A phenylalanine near the C-terminus of Acinetobacter shikimate kinase is the meeting point of the site considered here, with side chains from both CDR2 and CDR3 of a 124-residue nanobody gathered around it. All structures below are computed, and every statement about binding is a prediction drawn from the modelled interface rather than a measurement.

The target sequence is: MLIHFIGPGGAGKTSLAKQFAIDFGAIYYDLDEHFMLKIGDISQFIAKYSYKEYAIKNIELYRSLITTINPDLINIIVCSSGFMTYPNELMDSYHEIKAQIEESSLTFLLLPSFELEICVKEIVRRQLQREYLNCSSWSEEKKIRNRFPLYINLKCQRFLTNEEPSKIAFELSKKIFIDKNTFQTI

The starting nanobody is: QVQLQESGGGLVQAGDSLRLSCAASGRTSRLVSMGWFRQAPGKEREFVAGIILKVGFTHYADFVKGRFTISRDNVKNTVYLQMNSLKPEDTAVYYCAASRRLPRRFRADLFDYWGQGTQVTVSS

Co-folded model of the target and the binder:
């Protein structure tokens, strides 16, 4: 089983994946961590080469990663915040990869709110808890505002991350296990 | 380390009911799923029923057809198999199994811990 969590930074993708590991024994793969392990620091890579070169490499690493998963287990890919927002012409294969992820019933867009202004405010609030007095909060806000239309236009299921991870994990588990007719409620 | 102890097996007649119990002890906090398997003489061990301990979601082999029900008591770290309308073909050793992971398929090789088994014999 292969599950994708997509959405902006601060949406709760990693927290939810960790909760799924605790509750259901899922294995999660963080695409940013995978990049840093195989290649190096993302910010330094982007500064040295470009965002375009980063995106191309990130797609290649994604393709390699998904060939190594055990299909008998529950696997979760925590996608990079920009992964589903790259230009379609970026690589010949990206359009097909994006379409396959987008059309999967096991792909979930995670947002703290489906309303732009509430979503932006909450994401920025969560990110500021990690950093003091930085102008990066304004650049993060601009990034979220630019990407939000791209996220909302994706044809995948949406899930709110406005509650505690254990409650969100339970609600999501119903979509994955009960709706897929794999398990039954008592 | 986790230890599993089955109980409740025995000799019954066709149409009768039995309730199997499996008590888990040791480091049970990391257990995610438990289930029942069975093995008749000369046959491979086969999946019967499974449960996700945290949420109580259940899964059954096709041959169960609503005759068996798995349940849990998380306070006692115990799972149960209620077996109704027993048939001679249900005669087997029943094994409790537990895993720290939820496999997509309930294959025996994906379970970490096993009980010693309890005999169920159904006479015609």
């Amino acid at each position: 089983m292969l599950i994708h969590f997509i959405g902006p930074g601060g949406a709760g993708k990693t927290s939810l994946a960790k909760q799924f590991a605790i509750d259901f024994g899922a294995i999660y793969y963080d695409l940013d961590e995978h990049f840093m392990l195989k290649i190096g620091d993302i910010s330094q890579f982007i500064a040295k080469y470009s965002y375009k070169e980063y995106a191309i490499k990130n797609i290649e690493l994604y393709r390699s990663l998904i060939t190594t998963i055990n299909p008998d287990l529950i696997n979760i890919i925590v996608c990079s915040s920009g992964f589903m927002t790259y230009p379609n012409e970026l690589m010949d294969s990206y359009h097909e990869i994006k379409a396959q992820i987008e059309e999967s019933s096991l792909t979930f867009l995670l947002l703290p709110s489906f309303e732009l202004e509430i979503c932006v405010k909450e994401i920025v609030r969560r990110q500021l808890q990690r950093e003091y007095l930085n102008c990066s909060s304004w650049s993060e806000e601009k990034k979220i505002r630019n990407r939000f239309p791209l996220y909302i236009n994706l044809k995948c299921q949406r899930f709110l991350t406005n509650e505690e991870p254990s409650k969100i994990a339970f609600e999501l588990s119903k979509k994955i296990f009960i709706d897929k007719n794999t398990f039954q409620t008592i | 380390q986790v230890q599993l102890q089955e109980s409740g097996g025995g000799l019954v007649q066709a149409g009768d009911s039995l309730r199997l119990s499996c008590a888990a002890s040791g480091r049970t906090s990391r257990l995610v799923s438990m289930g029942w398997f069975r093995q008749a003489p000369g046959k491979e061990r086969e999946f019967v029923a499974g449960i996700i301990l945290k949420v109580g979601f259940t899964h059954y082999a096709d041959f169960v057809k609503g005759r068996f029900t798995i349940s849990r008591d998380n306070v006692k770290n115990t799972v149960y198999l209620q077996m109704n309308s027993l048939k001679p073909e249900d005669t087997a050793v029943y094994y409790c199994a537990a895993s720290r992971r939820l496999p997509r398929r309930f294959r025996a090789d994906l379970f970490d811990y096993w009980g010693q088994g309890t005999q169920v014999t159904v006479s015609s």

Residues are numbered sequentially along each chain, not by an antibody scheme. The phenylalanine is target F183, which forms a hydrophobic surface with the helical residues F24, F170 and F177. The acidic D23 and D72 also belong to the site. In the starting design, binder I52, V55, F57 and H59 of CDR2 cover the aromatic surface, while T58 hydrogen-bonds to the backbone of target Q184. In CDR3, L102 lies against target I74, F177 and F183, and a run of arginines surrounds target D72 and its neighbours. Each step mutates the current lead, the best design up to that point.

The first step, S33D in CDR1, increases predicted affinity. Neither serine nor aspartate makes a lasting contact with the target, so the effect is presumably indirect. Binder I52 shifts from target F183 to F177, binder L110 reaches target D72, and binder F57 leaves target F183 and T185. These rearrangements do not clearly explain the gain, but S33D is carried forward.

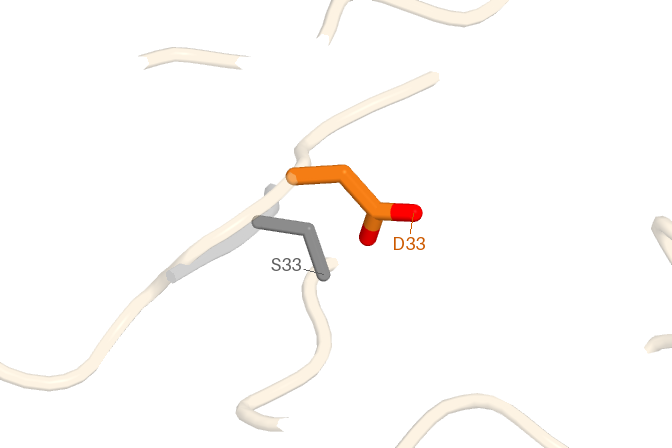
S33D, with the old side chain gray and the new one orange; target residues, blue in the close-ups, are too distant to appear here. The close-ups each come from a single predicted structure, whose polar contacts are dashed; the description keeps to bonds found in a majority of the models.

H59Y, in CDR2, is predicted to bind far worse. The histidine rests against target F183, whereas the tyrosine variant cannot be placed reliably on the target. The longer ring may not fit the space beside F183, and histidine stays.

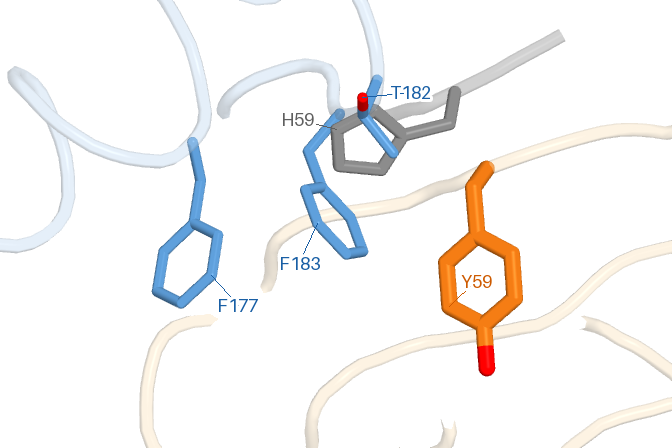
H59Y beside target F177, T182 and F183.

With P103I in CDR3, the modelled interface deteriorates sharply. The proline only grazes target D72 and F183, yet its replacement leaves no dependable binding geometry. Because proline restricts the backbone, its contribution may be to shape the loop between binder L102 and R104, both of which form main-chain hydrogen bonds with the target.

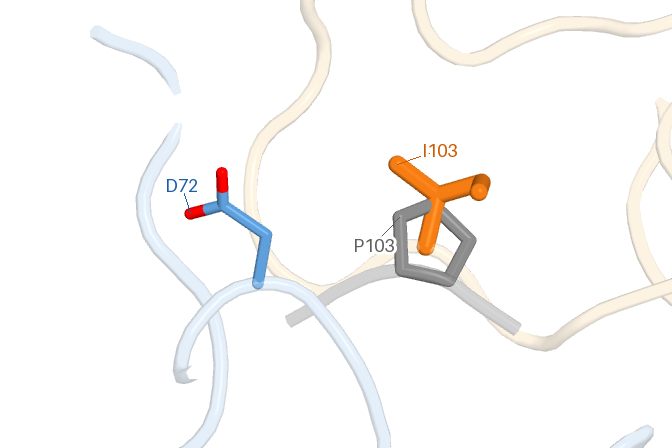
P103I and target D72.

P103M, at the same position, also gives a much poorer predicted binder. The light contacts of proline again give way to an uncertain complex. Flexible methionine serves no better than branched isoleucine, which supports the inference that the loop needs the proline ring more than a hydrophobic side chain.

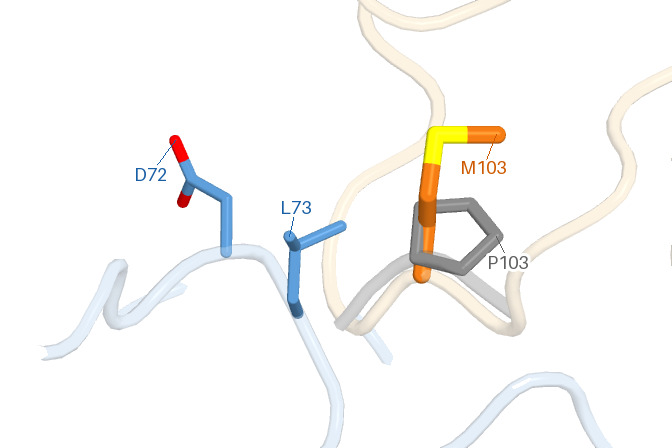
P103M with target D72 and L73.

The next step, R101I, decreases predicted affinity. This CDR3 arginine lies along target G25, I27 and L73 and donates a hydrogen bond to the backbone of G25. Isoleucine is shorter and has no side-chain donor, which may account for the loss, although its model is too uncertain to show which contacts survive.

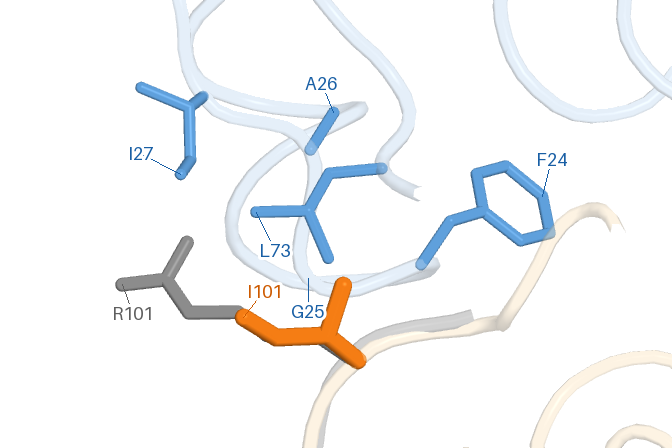
R101I among target F24, G25, A26, I27 and L73.

R105G is predicted to be very harmful. The arginine merely brushes target D72 and Q184, so lost contacts hardly explain why the variant has no well-defined position on the target. One possibility is that glycine makes CDR3 too flexible to hold its binding shape.

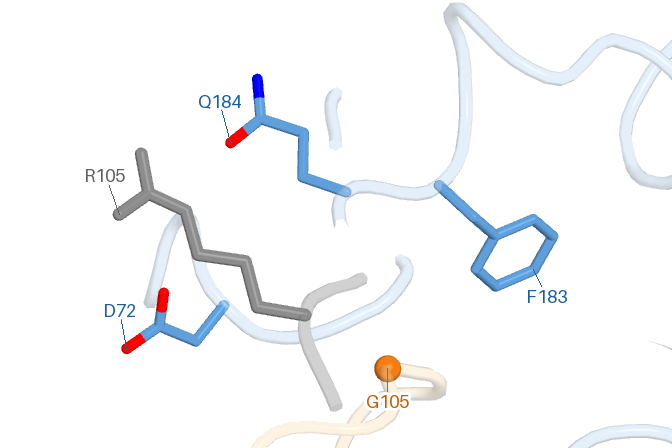
R105G, superimposed on the earlier design's pose, with target D72, F183 and Q184.

Enlarging an aromatic side chain of CDR2 through F57W yields a poorer predicted binder. Phenylalanine sits against the target helix carrying S173, K174, F177 and I178, while tryptophan gives no trustworthy arrangement. The indole is plausibly too bulky for this surface. The current lead still carries S33D alone.

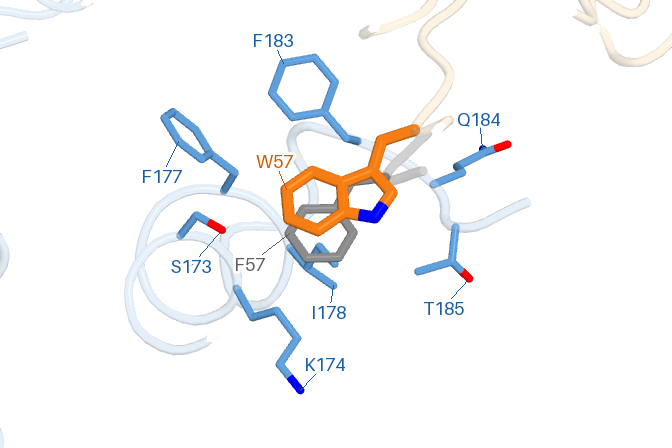
F57W with target S173, K174, F177, I178 and F183 to T185.

With R104V in CDR3, predicted affinity increases greatly. The arginine touches target M1 and D72 and shares a main-chain hydrogen bond with D72. Valine preserves all of this and adds contact with target L73, while binder L102 settles against target I74. A compact hydrophobic side chain probably suits the methionine and leucine here better than a long charged one, and its β-branching may steady an extended backbone. S33D/R104V becomes the current lead.

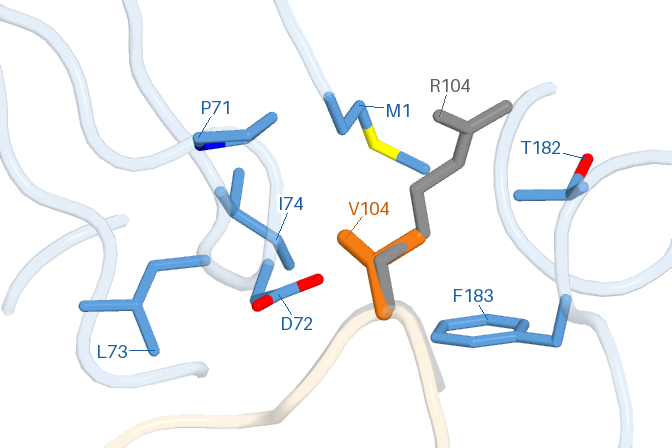
R104V among target M1, P71 to I74, T182 and F183.

The double mutation F106L/L110W is predicted to bind much worse. In the current lead, these CDR3 residues contact target F183 and D72 respectively, and the variant has no reliable binding mode. Leucine might fit poorly near F183, or tryptophan might crowd the D72 loop, but the step cannot separate the two. Neither is kept.

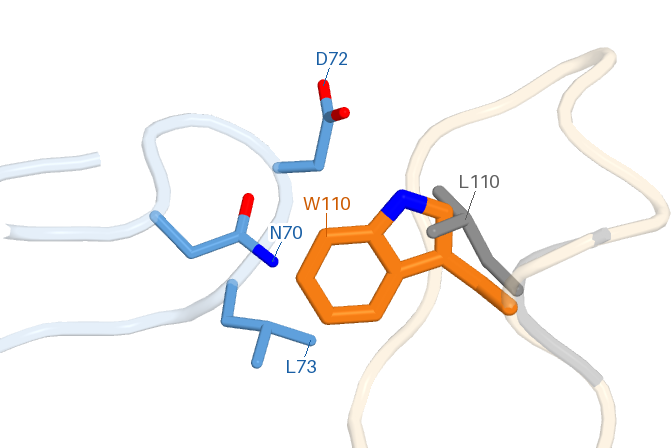
L110W, superimposed on the earlier design's pose, near target N70, D72 and L73.

K54H in CDR2 causes a large decrease in predicted affinity. Lysine both touches target D23 and forms a salt bridge with it. Histidine keeps the contact without the bridge, and binder V32 loses its own contact with D23. Being shorter and mostly uncharged at neutral pH, histidine is probably an inferior partner for this carboxylate, and lysine is retained.

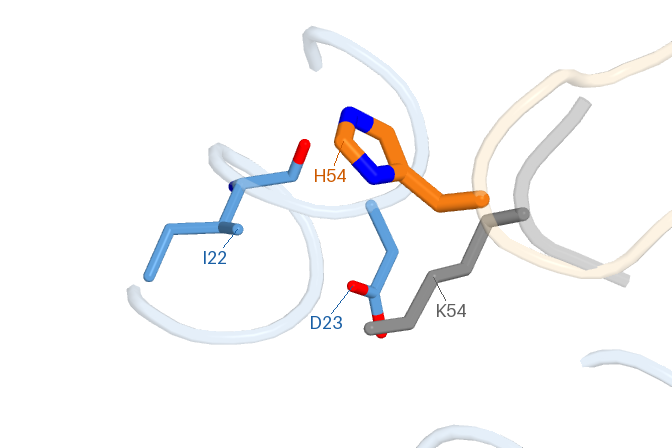
K54H next to target I22 and D23.

Together, F57M/R107E leave predicted affinity about the same. Where binder F57 spans target F170, S173, K174, F177 and I178, methionine reaches S173 and F183. Binder R107 forms a salt bridge with target D72, whereas glutamate has no persistent partner. Contact with target D23 also passes from binder V32 to V55. The contacts do not explain why these losses cost so little, and the pair is not adopted.

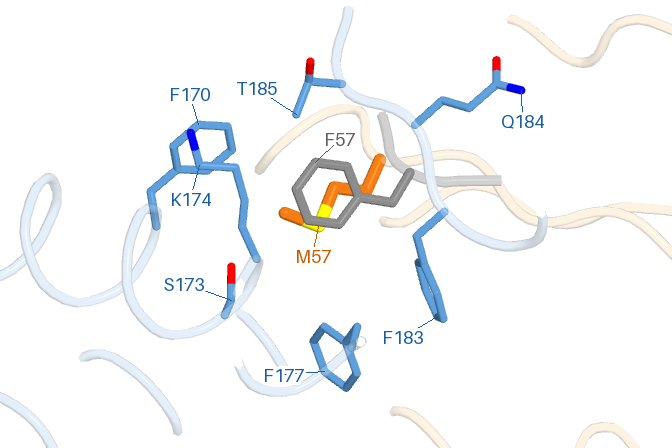
F57M with target F170, S173, K174, F177 and F183 to T185.

On introducing F106P/R107K into CDR3, the modelled interface improves. Proline gives up the contact that phenylalanine makes with target F183, while lysine maintains the salt bridge to target D72 and also lies against that residue. Proline may stiffen the loop, or lysine may fit the aspartate more closely, but neither mutation can be credited alone. Both join S33D and R104V in the current lead.

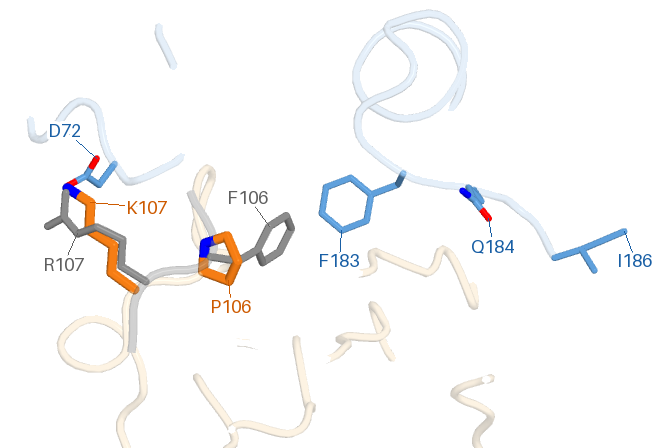
F106P/R107K with target D72, F183, Q184 and I186.

V55I is predicted to be harmless, though no more than that. Like valine, isoleucine contacts target F24 and F170, and it extends to F177. Binder I52, K54 and R105 gain contacts with target F177, F24 and D72 respectively, but binder F57 withdraws from target F170, S173 and K174. The added bulk seems to redistribute the packing without a net benefit, so valine remains.

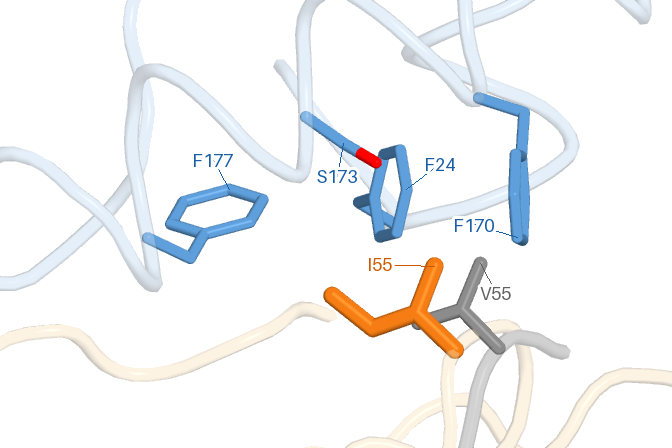
V55I against target F24, F170, S173 and F177.

I52S/L110I makes a far poorer predicted binder. In the current lead, I52 lies against target F24 and F183 and L110 against target D72, but the variant cannot be positioned with confidence. A small polar serine would be expected to cover the aromatic rings badly. The altered branching at position 110 could also contribute, and both mutations are discarded.

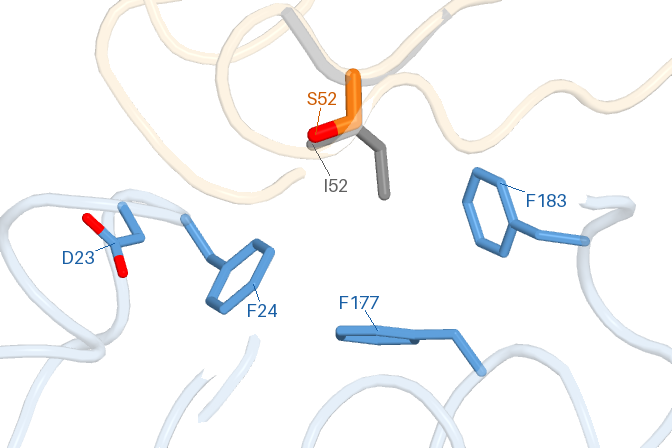
I52S, superimposed on the earlier design's pose, with target D23, F24, F177 and F183.

F57M, now on its own, leaves the predicted binding essentially unchanged. Methionine retains target F170, S173 and K174 but loses F177, I178, F183 and T185. Elsewhere, binder K54 gains target I22 and binder V32 loses target D23. Read alongside F57W, this suggests that the position tolerates a flexible nonpolar chain more readily than a larger ring. The current lead keeps phenylalanine.

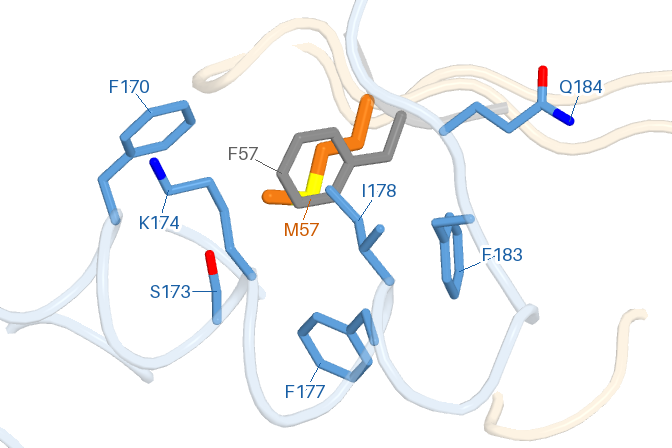
F57M beside target F170, S173, K174, F177, I178, F183 and Q184.

T58S in CDR2 is predicted to be neutral. Serine makes the same hydrogen bonds to the backbone of target Q184 as threonine, and binder Y60 comes into contact with Q184. The main chain and hydroxyl, which both residues share, appear to matter more than the methyl group. The mutation is not carried forward.

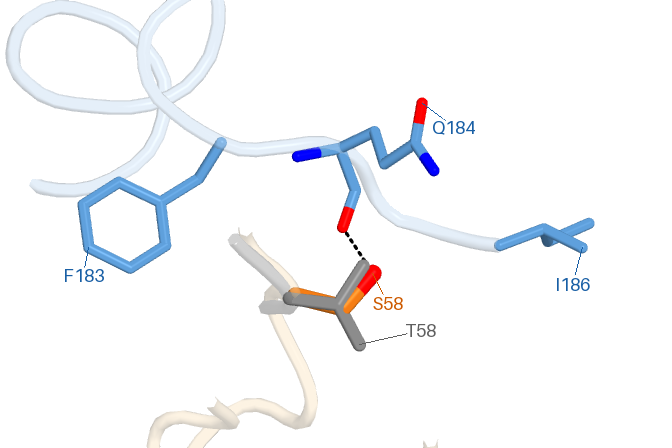
T58S with target F183, Q184 and I186.

After R101K, predicted affinity holds about level. Lysine follows arginine across target G25, I27 and L73, although the hydrogen bond to the G25 backbone disappears. That bond therefore seems dispensable, and the earlier loss with isoleucine more likely reflects its length, branching or lack of charge. Arginine stays in place.

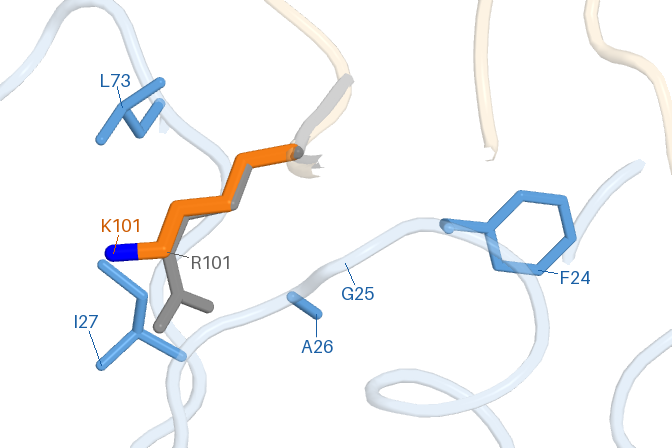
R101K among target F24, G25, A26, I27 and L73.

The best design overall is S33D/R104V/F106P/R107K, which has a confidently modelled interface and is predicted to bind far better than the starting nanobody.

Its sequence is: QVQLQESGGGLVQAGDSLRLSCAASGRTSRLVDMGWFRQAPGKEREFVAGIILKVGFTHYADFVKGRFTISRDNVKNTVYLQMNSLKPEDTAVYYCAASRRLPVRPKADLFDYWGQGTQVTVSS

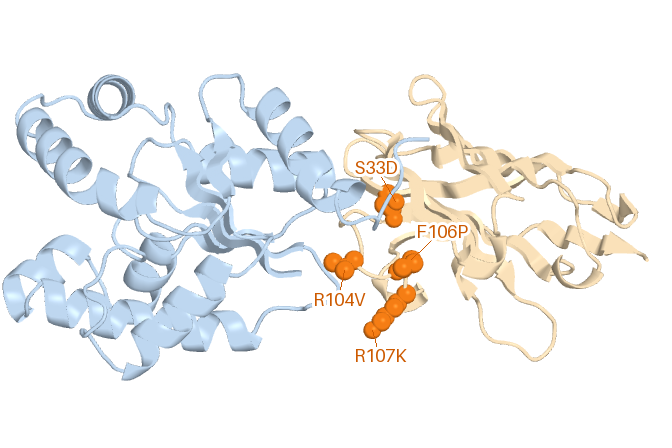
The whole final complex, with the target pale blue, the binder pale orange and the side chains that differ from the start as orange spheres.

Taken together, the predictions favor a binder that covers target F24, F170, F177 and F183 with nonpolar side chains of moderate size. Binder I52, V55, F57 and L102 supply this cover, with isoleucine tolerated at 55 and methionine at 57, and histidine is preferred to tyrosine at 59. Main-chain hydrogen bonds from binder positions 58, 102 and 104 to target Q184, F24 and D72 frame the packing. Position 58 accepts either threonine or serine, and the clearest predicted gain comes from a compact valine at 104, beside target M1 and L73.

Around this core, the predictions favor lysine at binder position 54 facing target D23, although their salt bridge is not present in every model, and a long basic side chain at 101. They also favor aspartate at 33, proline at 103 and the combination of P106 with K107, the lysine pairing with target D72. The changes to avoid are larger aromatic rings at 57 and 59, histidine at 54, isoleucine at 101, and the pairs F106L/L110W and I52S/L110I. Replacing P103 or placing glycine at 105 is also strongly disfavored, which suggests that this target asks for a particular CDR3 shape even at positions that make little contact with it.